How can a small antibody domain grip a mostly helical surface that mixes positive charges, polar amides and an aromatic ring? Each of these groups suits a different kind of partner, and all the partners must fit at once. The surface here belongs to a GIY-YIG nuclease family protein from Gemmatimonadota, and the binder is a nanobody. Every structure and binding outcome below is computed, not measured.

The target: MNKRELVRAYKESARPMGIFRVHNTANGRSLVGRSVDLPSILNRMRTQLKFGGHPNRELQREWNALGPDVFAFEVLDTLTPPDDSPGYDPADDLRTLEAMWMERLEPFDERGYHKRPASP

The starting nanobody: QVQLVEYGGGSVQAGGYLRLSCVASGSSISIMILGWYRQAPGKERELVASITSDGRTNYADSVKGRFTISRDNAKNTVYLQMNSLKPEDTAVYYCAALSDDLPFGIYWGQGTQVTVSS

Predicted starting complex, target first:
């Protein structure tokens, strides 16, 4: 396998990480989360909702009532690892990025499916 | 890695009842979301009922009030009580389990035939 084939195989195996949203476009409510594998988490969310067993009860209820077509599964942001960083652990960076999106979107109550946290 | 086997299918007259059971082996169902799907000839497989690990249920509109899903984690079994059966309930019924473990996915039984004659 030549160098160009190795680079292509690596890029095709890599999965983007970052911040996702499940967005109810009928009422504007959002569920926001972080993942090291954005395609995988979006597929999981979609499958859980279709099966009727998503852990967020209010999101599941609105999915059942409104149908799937009003919901958008979105990537809000991606986290790119630093160049040549073997052993990089993205956990803290993902938490920081998620916190920024939670502050920006405030997806609580009528704006989303998250419960407002107790006072920090 | 989880195997599902359905029991309790058969033929019944309209207005009758049947109770399906699905026994899992290979893994505990205690953390899984469980469900029953059905497929009539020439139609797509549709969700009939589901039950989460903490007991929350969901039903298709066509079966609400007539069918009841339940689970017994100690017996690794999920049930579908089907009352007031109608000819349109005739289908192959499939047990399903959604695993959140790797690999993520839906595990299916082989199906059991339910036939409701008028």
């Amino acid at each position: 396998m030549n160098k160009r084939e190795l680079v292509r195989a690596y890029k095709e195996s890599a999965r983007p990480m970052g911040i996702f949203r499940v967005h109810n476009t009928a009422n504007g409510r959002s569920l926001v989360g972080r993942s090291v594998d954005l395609p995988s988490i979006l597929n999981r969310m979609r499958t859980q909702l279709k099966f009727g067993g998503h852990p967020n009860r209010e999101l599941q209820r609105e999915w059942n009532a409104l149908g799937p077509d009003v919901f958008a599964f979105e990537v809000l942001d991606t986290l790119t690892p630093p160049d040549d960083s073997p052993g990089y652990d993205p956990a803290d960076d993902l938490r920081t990025l998620e916190a920024m999106w939670m502050e920006r979107l405030e997806p609580f109550d009528e704006r989303g499916y998250h419960k407002r946290p107790a006072s920090p | 890695q989880v195997q599902l086997v359905e029991y309790g299918g058969g033929s019944v007259q309209a207005g009758g009842y049947l109770r399906l059971s699905c026994v899992a082996s290979g893994s505990s169902i205690s953390i899984m979301i469980l469900g029953w799907y059905r497929q009539a000839p020439g139609k797509e497989r549709e969700l009939v009922a589901s039950i989460t690990s903490d007991g929350r249920t969901n039903y298709a509109d066509s079966v609400k009030g007539r069918f009841t899903i339940s689970r017994d984690n100690a017996k690794n079994t999920v049930y579908l009580q089907m009352n007031s059966l109608k000819p349109e309930d005739t289908a192959v019924y499939y047990c399903a389990a959604l695993s959140d473990d790797l690999p993520f996915g839906i595990y299916w039984g082989q199906g059991t035939q339910v036939t409701v004659s008028s």

Residues are numbered sequentially along each chain, not by an antibody scheme, and all changes are in the binder. At the start, the binder's Ile33, Tyr37, Leu47, Ala96 and Leu98 surround the target's Phe51. Its CDR2 loop faces the target's Arg57 and Asn64, while CDR3 lies against the target's Arg44, Thr47 and Gln48.

What happens with tryptophan in place of Arg56, in CDR2?

Prediction: Binding is improved, and this becomes the best design so far. The arginine hydrogen bonds to the backbone of the target's His54, but it also brings positive charge close to the target's Arg57. Tryptophan gives up that bond and lies against Arg57, Gln60 and Arg61. The gain probably comes from replacing repulsion with broad packing.

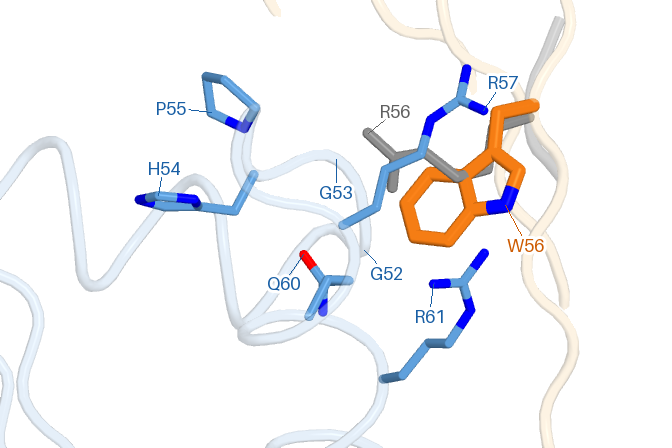
Tryptophan in place of Arg56 near the target's Arg57, Gln60 and Arg61, with the old side chain gray, the new one orange and target residues blue. Only one of the repeated predictions is pictured each time, with dashes for its possible hydrogen bonds; the text goes by what most predictions agree on, which may be fewer bonds.

How about aspartate in place of Leu34 and lysine in place of Gly35, both in CDR1, with glycine in place of Leu98 in CDR3?

Prediction: The variant ranks far worse, with no reliable bound structure. Leu98 had rested on the target's Gln48 and Phe51, and the other two only graze Phe51. Removing a nonpolar side chain and adding charges near that ring could each be costly.

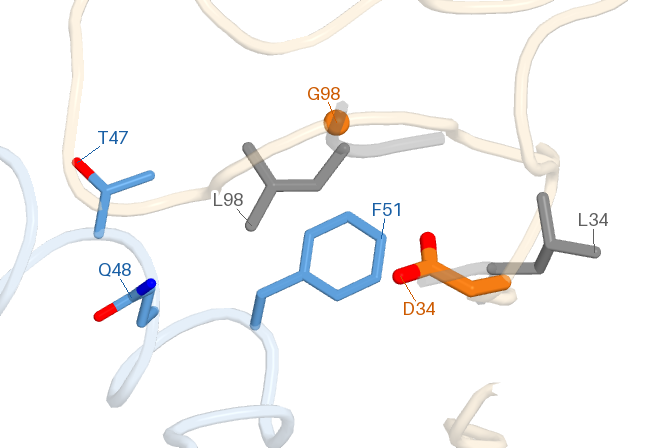
Glycine in place of Leu98 and aspartate in place of Leu34, overlaid on the earlier pose by the target's Thr47, Gln48 and Phe51.

What does proline in place of Asp100, in CDR3, do?

Prediction: Predicted affinity falls sharply, and the binder's position becomes uncertain. Asp100 forms a salt bridge with the target's Arg44. Proline removes the charge and constrains the backbone, and either could explain the loss.

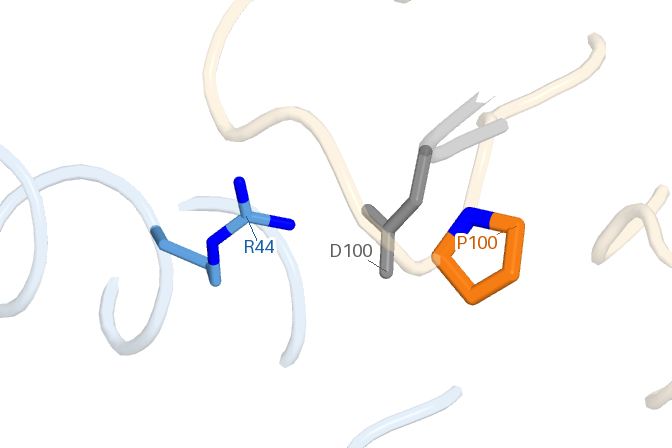
Proline in place of Asp100, overlaid on the earlier pose by the target's Arg44.

What follows from leucine in place of Ser50, glutamate in place of Asp54 and leucine in place of Ile106?

Prediction: This ranks much worse and yields no dependable complex. Ser50, in CDR2, hydrogen bonds to the backbone of the target's Phe51 and Gly52, which a leucine side chain cannot do. Asp54 pairs with the target's Arg57, and Ile106, in CDR3, touches Thr47 and Phe51, so the damage may have several sources.

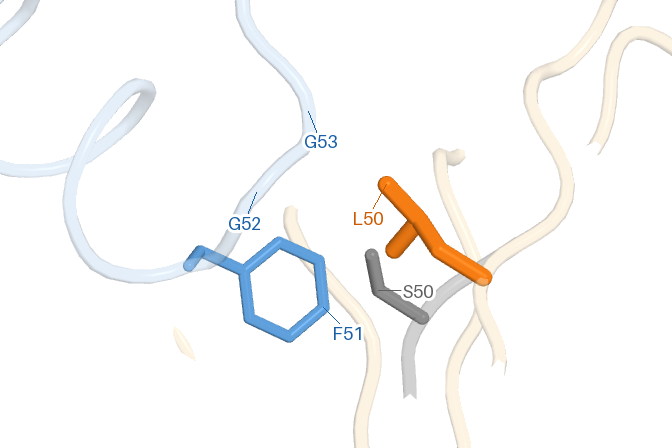
Leucine in place of Ser50 near the target's Phe51, Gly52 and Gly53.

And leucine in place of Ile33, asparagine in place of Ser50 and leucine in place of Ile106?

Prediction: Predicted binding is again greatly reduced, without a trustworthy pose. All three original residues contact the target's Phe51, and Ile33, in CDR1, also touches Gly53. The replacements are chemically similar, which suggests that shape matters around this ring.

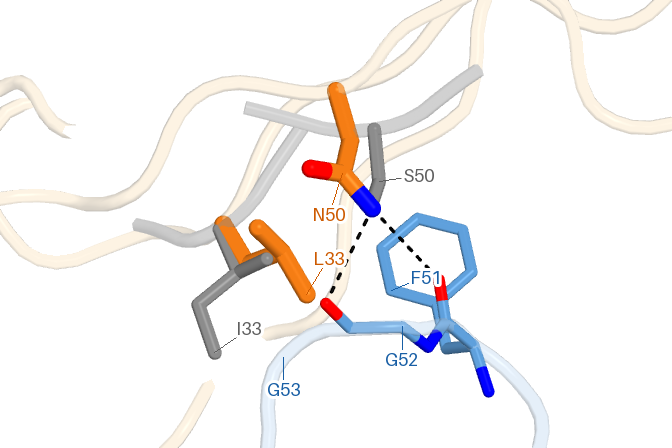
Asparagine in place of Ser50 and leucine in place of Ile33 near the target's Phe51, Gly52 and Gly53.

How does lysine in place of Asp54 fare?

Prediction: The change is predicted to diminish binding. The salt bridge to the target's Arg57 disappears, lysine finds no lasting partner, and the binder's Trp56 loses contact with Arg61. This positively charged patch appears to prefer an acid here.

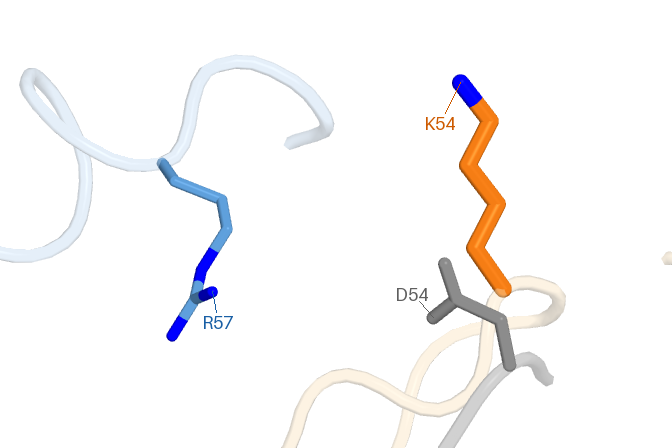
Lysine in place of Asp54 near the target's Arg57.

What is the effect of valine in place of Ile33?

Prediction: Predicted affinity rises, and valine is carried forward. Though one carbon smaller, it still touches the target's Phe51 and Gly53. Elsewhere, the binder's Phe104 gains contact with Gln48, and Ser50 loses its bond to Gly52. The binder may settle a little differently, but the contacts offer no clear explanation.

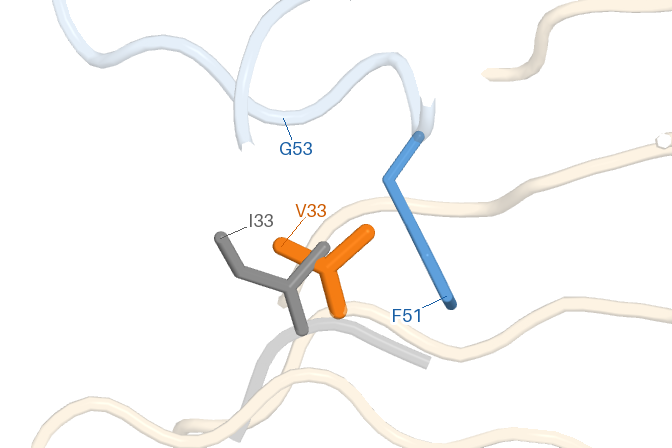
Valine in place of Ile33 near the target's Phe51 and Gly53.

What about glycine in place of Asp101, in CDR3?

Prediction: Predicted binding is essentially unchanged, so the best design so far keeps its aspartate. Neither residue makes steady contact with the target. The neighboring Asp100 gains a backbone hydrogen bond to the target's Arg44, with no evident benefit.

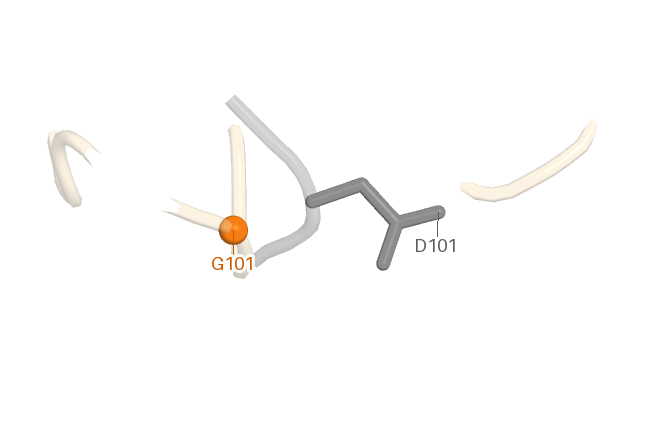
Glycine in place of Asp101, with no target residue close enough to draw.

What comes of alanine in place of Val33, leucine in place of Phe104 and valine in place of Ile106?

Prediction: The ranking is far worse, and no convincing complex forms. Phe104, in CDR3, had covered the target's Arg44, Thr47 and Gln48, while the other two touched Phe51. Shrinking all three together probably removes too much packing surface.

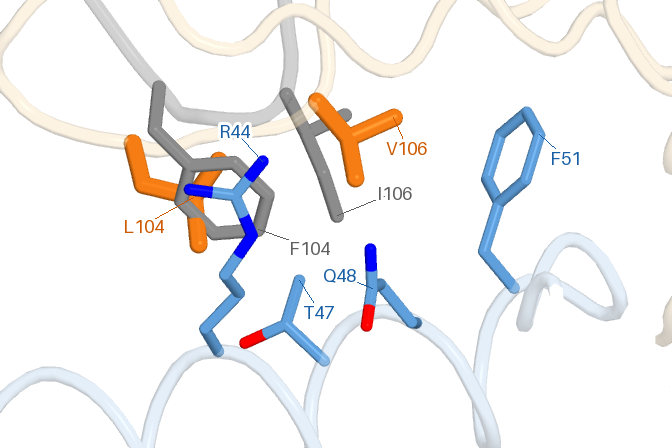
Leucine in place of Phe104 and valine in place of Ile106 near the target's Arg44, Thr47, Gln48 and Phe51.

What happens with arginine in place of Trp56?

Prediction: Predicted affinity falls. Arginine restores the bond to the target's His54 backbone, but loses contact with Gln60 and again puts like charges together at Arg57. The preference for tryptophan thus holds with Val33 present.

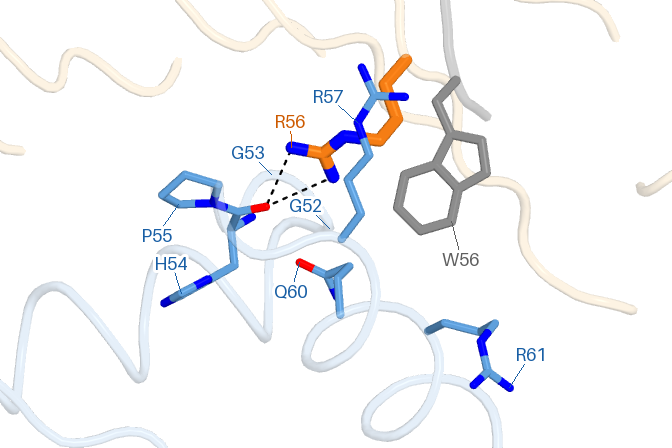
Arginine in place of Trp56 near the target's His54, Arg57, Gln60 and Arg61.

How about aspartate in place of Ile31, in CDR1, with glycine in place of Asp101 and proline in place of Leu102, in CDR3?

Prediction: Together they are predicted to boost binding, and all three are kept. None of these positions steadily touches the target, before or after. Asp100 gains its backbone bond to the target's Arg44, but that also happened with Gly101 alone, which made no real difference. Altered loop shape might contribute, though the contacts leave the gain unexplained.

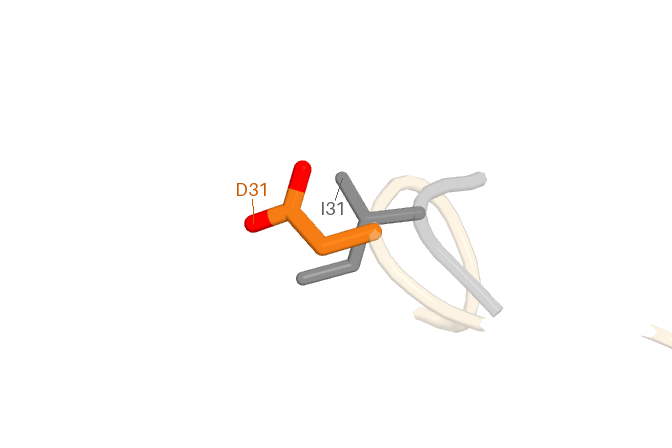
Aspartate in place of Ile31, with no target residue close enough to draw.

What follows from valine in place of Leu98, asparagine in place of Asp100 and tyrosine in place of Phe104?

Prediction: Predicted binding is much reduced, and the pose is no longer credible. Asparagine cannot keep the salt bridge to the target's Arg44, valine has less reach toward Gln48 and Phe51, and tyrosine adds a hydroxyl to a packed ring. The lost charge is a plausible cause, but it is not isolated.

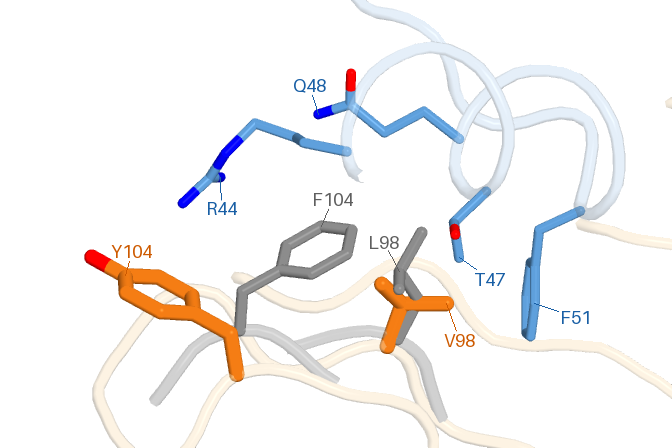
Tyrosine in place of Phe104 and valine in place of Leu98, overlaid on the earlier pose by the target's Arg44, Thr47, Gln48 and Phe51.

And isoleucine in place of Val33, valine in place of Gly35 and glutamine in place of Trp56?

Prediction: This variant ranks far worse, with no settled binding position. It restores the less favored isoleucine, adds bulk near the target's Phe51 and removes the ring that covers Arg57, Gln60 and Arg61. Each may play a part.

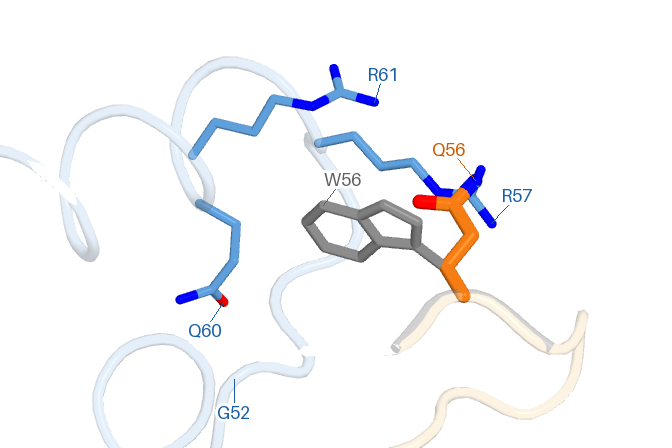
Glutamine in place of Trp56, overlaid on the earlier pose by the target's Arg57, Gln60 and Arg61.

What does glutamate in place of Trp56 do?

Prediction: It ranks worse, even though glutamate forms salt bridges with the target's Arg57 and Arg61. Exposed charges pair at the cost of shedding water, so they may gain less than a broad ring lying across the same side chains.

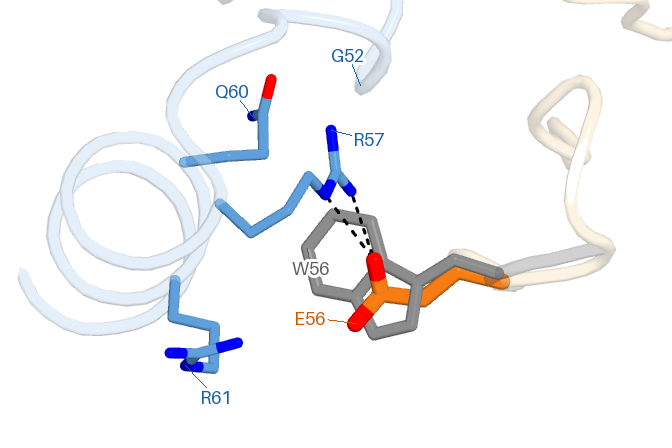
Glutamate in place of Trp56 near the target's Arg57, Gln60 and Arg61.

What comes of histidine in place of Asn58, tyrosine in place of Ala96 and glutamate in place of Asp100?

Prediction: Predicted binding is improved, and all three join the best design so far. His58, in CDR2, drops a bond to the target's Gly52 but keeps the one to Asn64 and now packs against that residue. Tyr96, in CDR3, retains alanine's contact with Phe51 and adds a hydrogen bond to its backbone. Glu100 preserves the interactions with Arg44 and also reaches Gln48.

The surroundings of the target's Phe51 rearrange too. The binder's Val33, Leu47 and Leu98 lose contact with it, framework Trp108 gains contact, and Tyr37 bonds to the backbone of the target's Lys50. No single change can be given the credit.

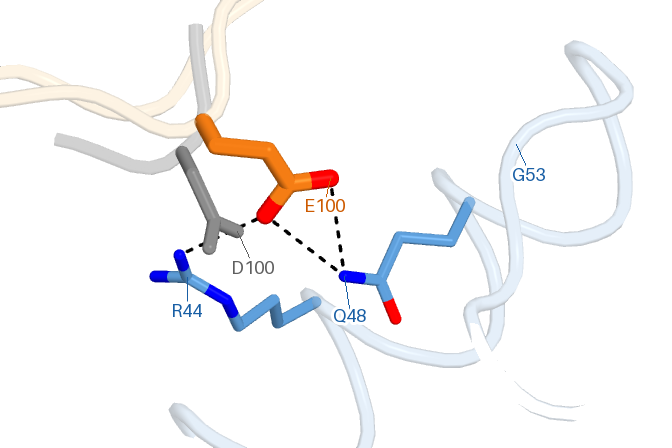
Glutamate in place of Asp100 near the target's Arg44 and Gln48.

How does tryptophan in place of Phe104 fare?

Prediction: Predicted affinity falls. The larger ring stays on the target's Arg44 but leaves Thr47 and Gln48. The binder's Glu100 also loses its salt bridge, and Ile106 loses contact with Thr47, suggesting that the extra bulk displaces its neighbors.

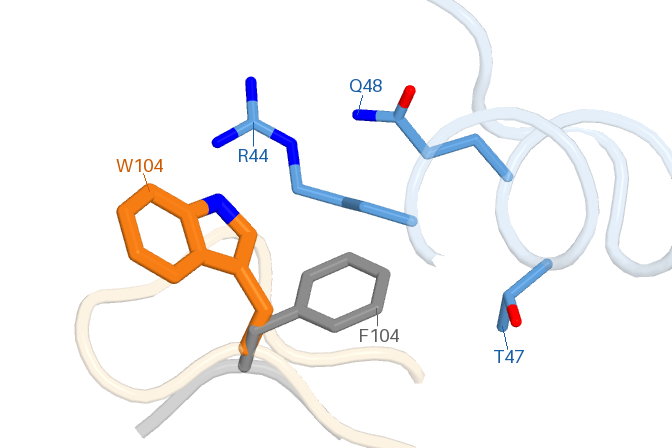
Tryptophan in place of Phe104 near the target's Arg44, Thr47 and Gln48.

The best design overall carries Asp31, Val33, Trp56, His58, Tyr96, Glu100, Gly101 and Pro102. It ranks far better than the start, and its interface is predicted with confidence.

Its sequence: QVQLVEYGGGSVQAGGYLRLSCVASGSSISDMVLGWYRQAPGKERELVASITSDGWTHYADSVKGRFTISRDNAKNTVYLQMNSLKPEDTAVYYCYALSEGPPFGIYWGQGTQVTVSS

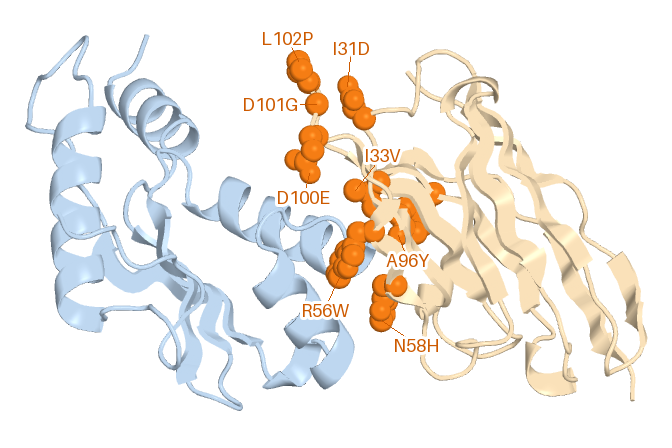
The final complex, with the target pale blue, the binder pale orange and side chains that differ from the start as orange spheres.

The predictions favor a close aromatic and nonpolar fit around the target's Phe51, supplied by the binder's Tyr37, Tyr96, Ile106 and Trp108, with valine at 33 against the target's Gly53. They favor acids at binder positions 54 and 100, facing the target's Arg57 and Arg44. Position 56 does best with tryptophan across the target's Arg57, Gln60 and Arg61, while 104 prefers phenylalanine to tryptophan over Arg44, Thr47 and Gln48. The binder's Leu98 and His58 add contacts with Gln48 and Asn64, although neither is tested alone.

The predictions argue against positive charge at binder positions 54 or 56, trading the ring at 56 for an acid, proline at 100, and reshaping several side chains around the target's Phe51 at once.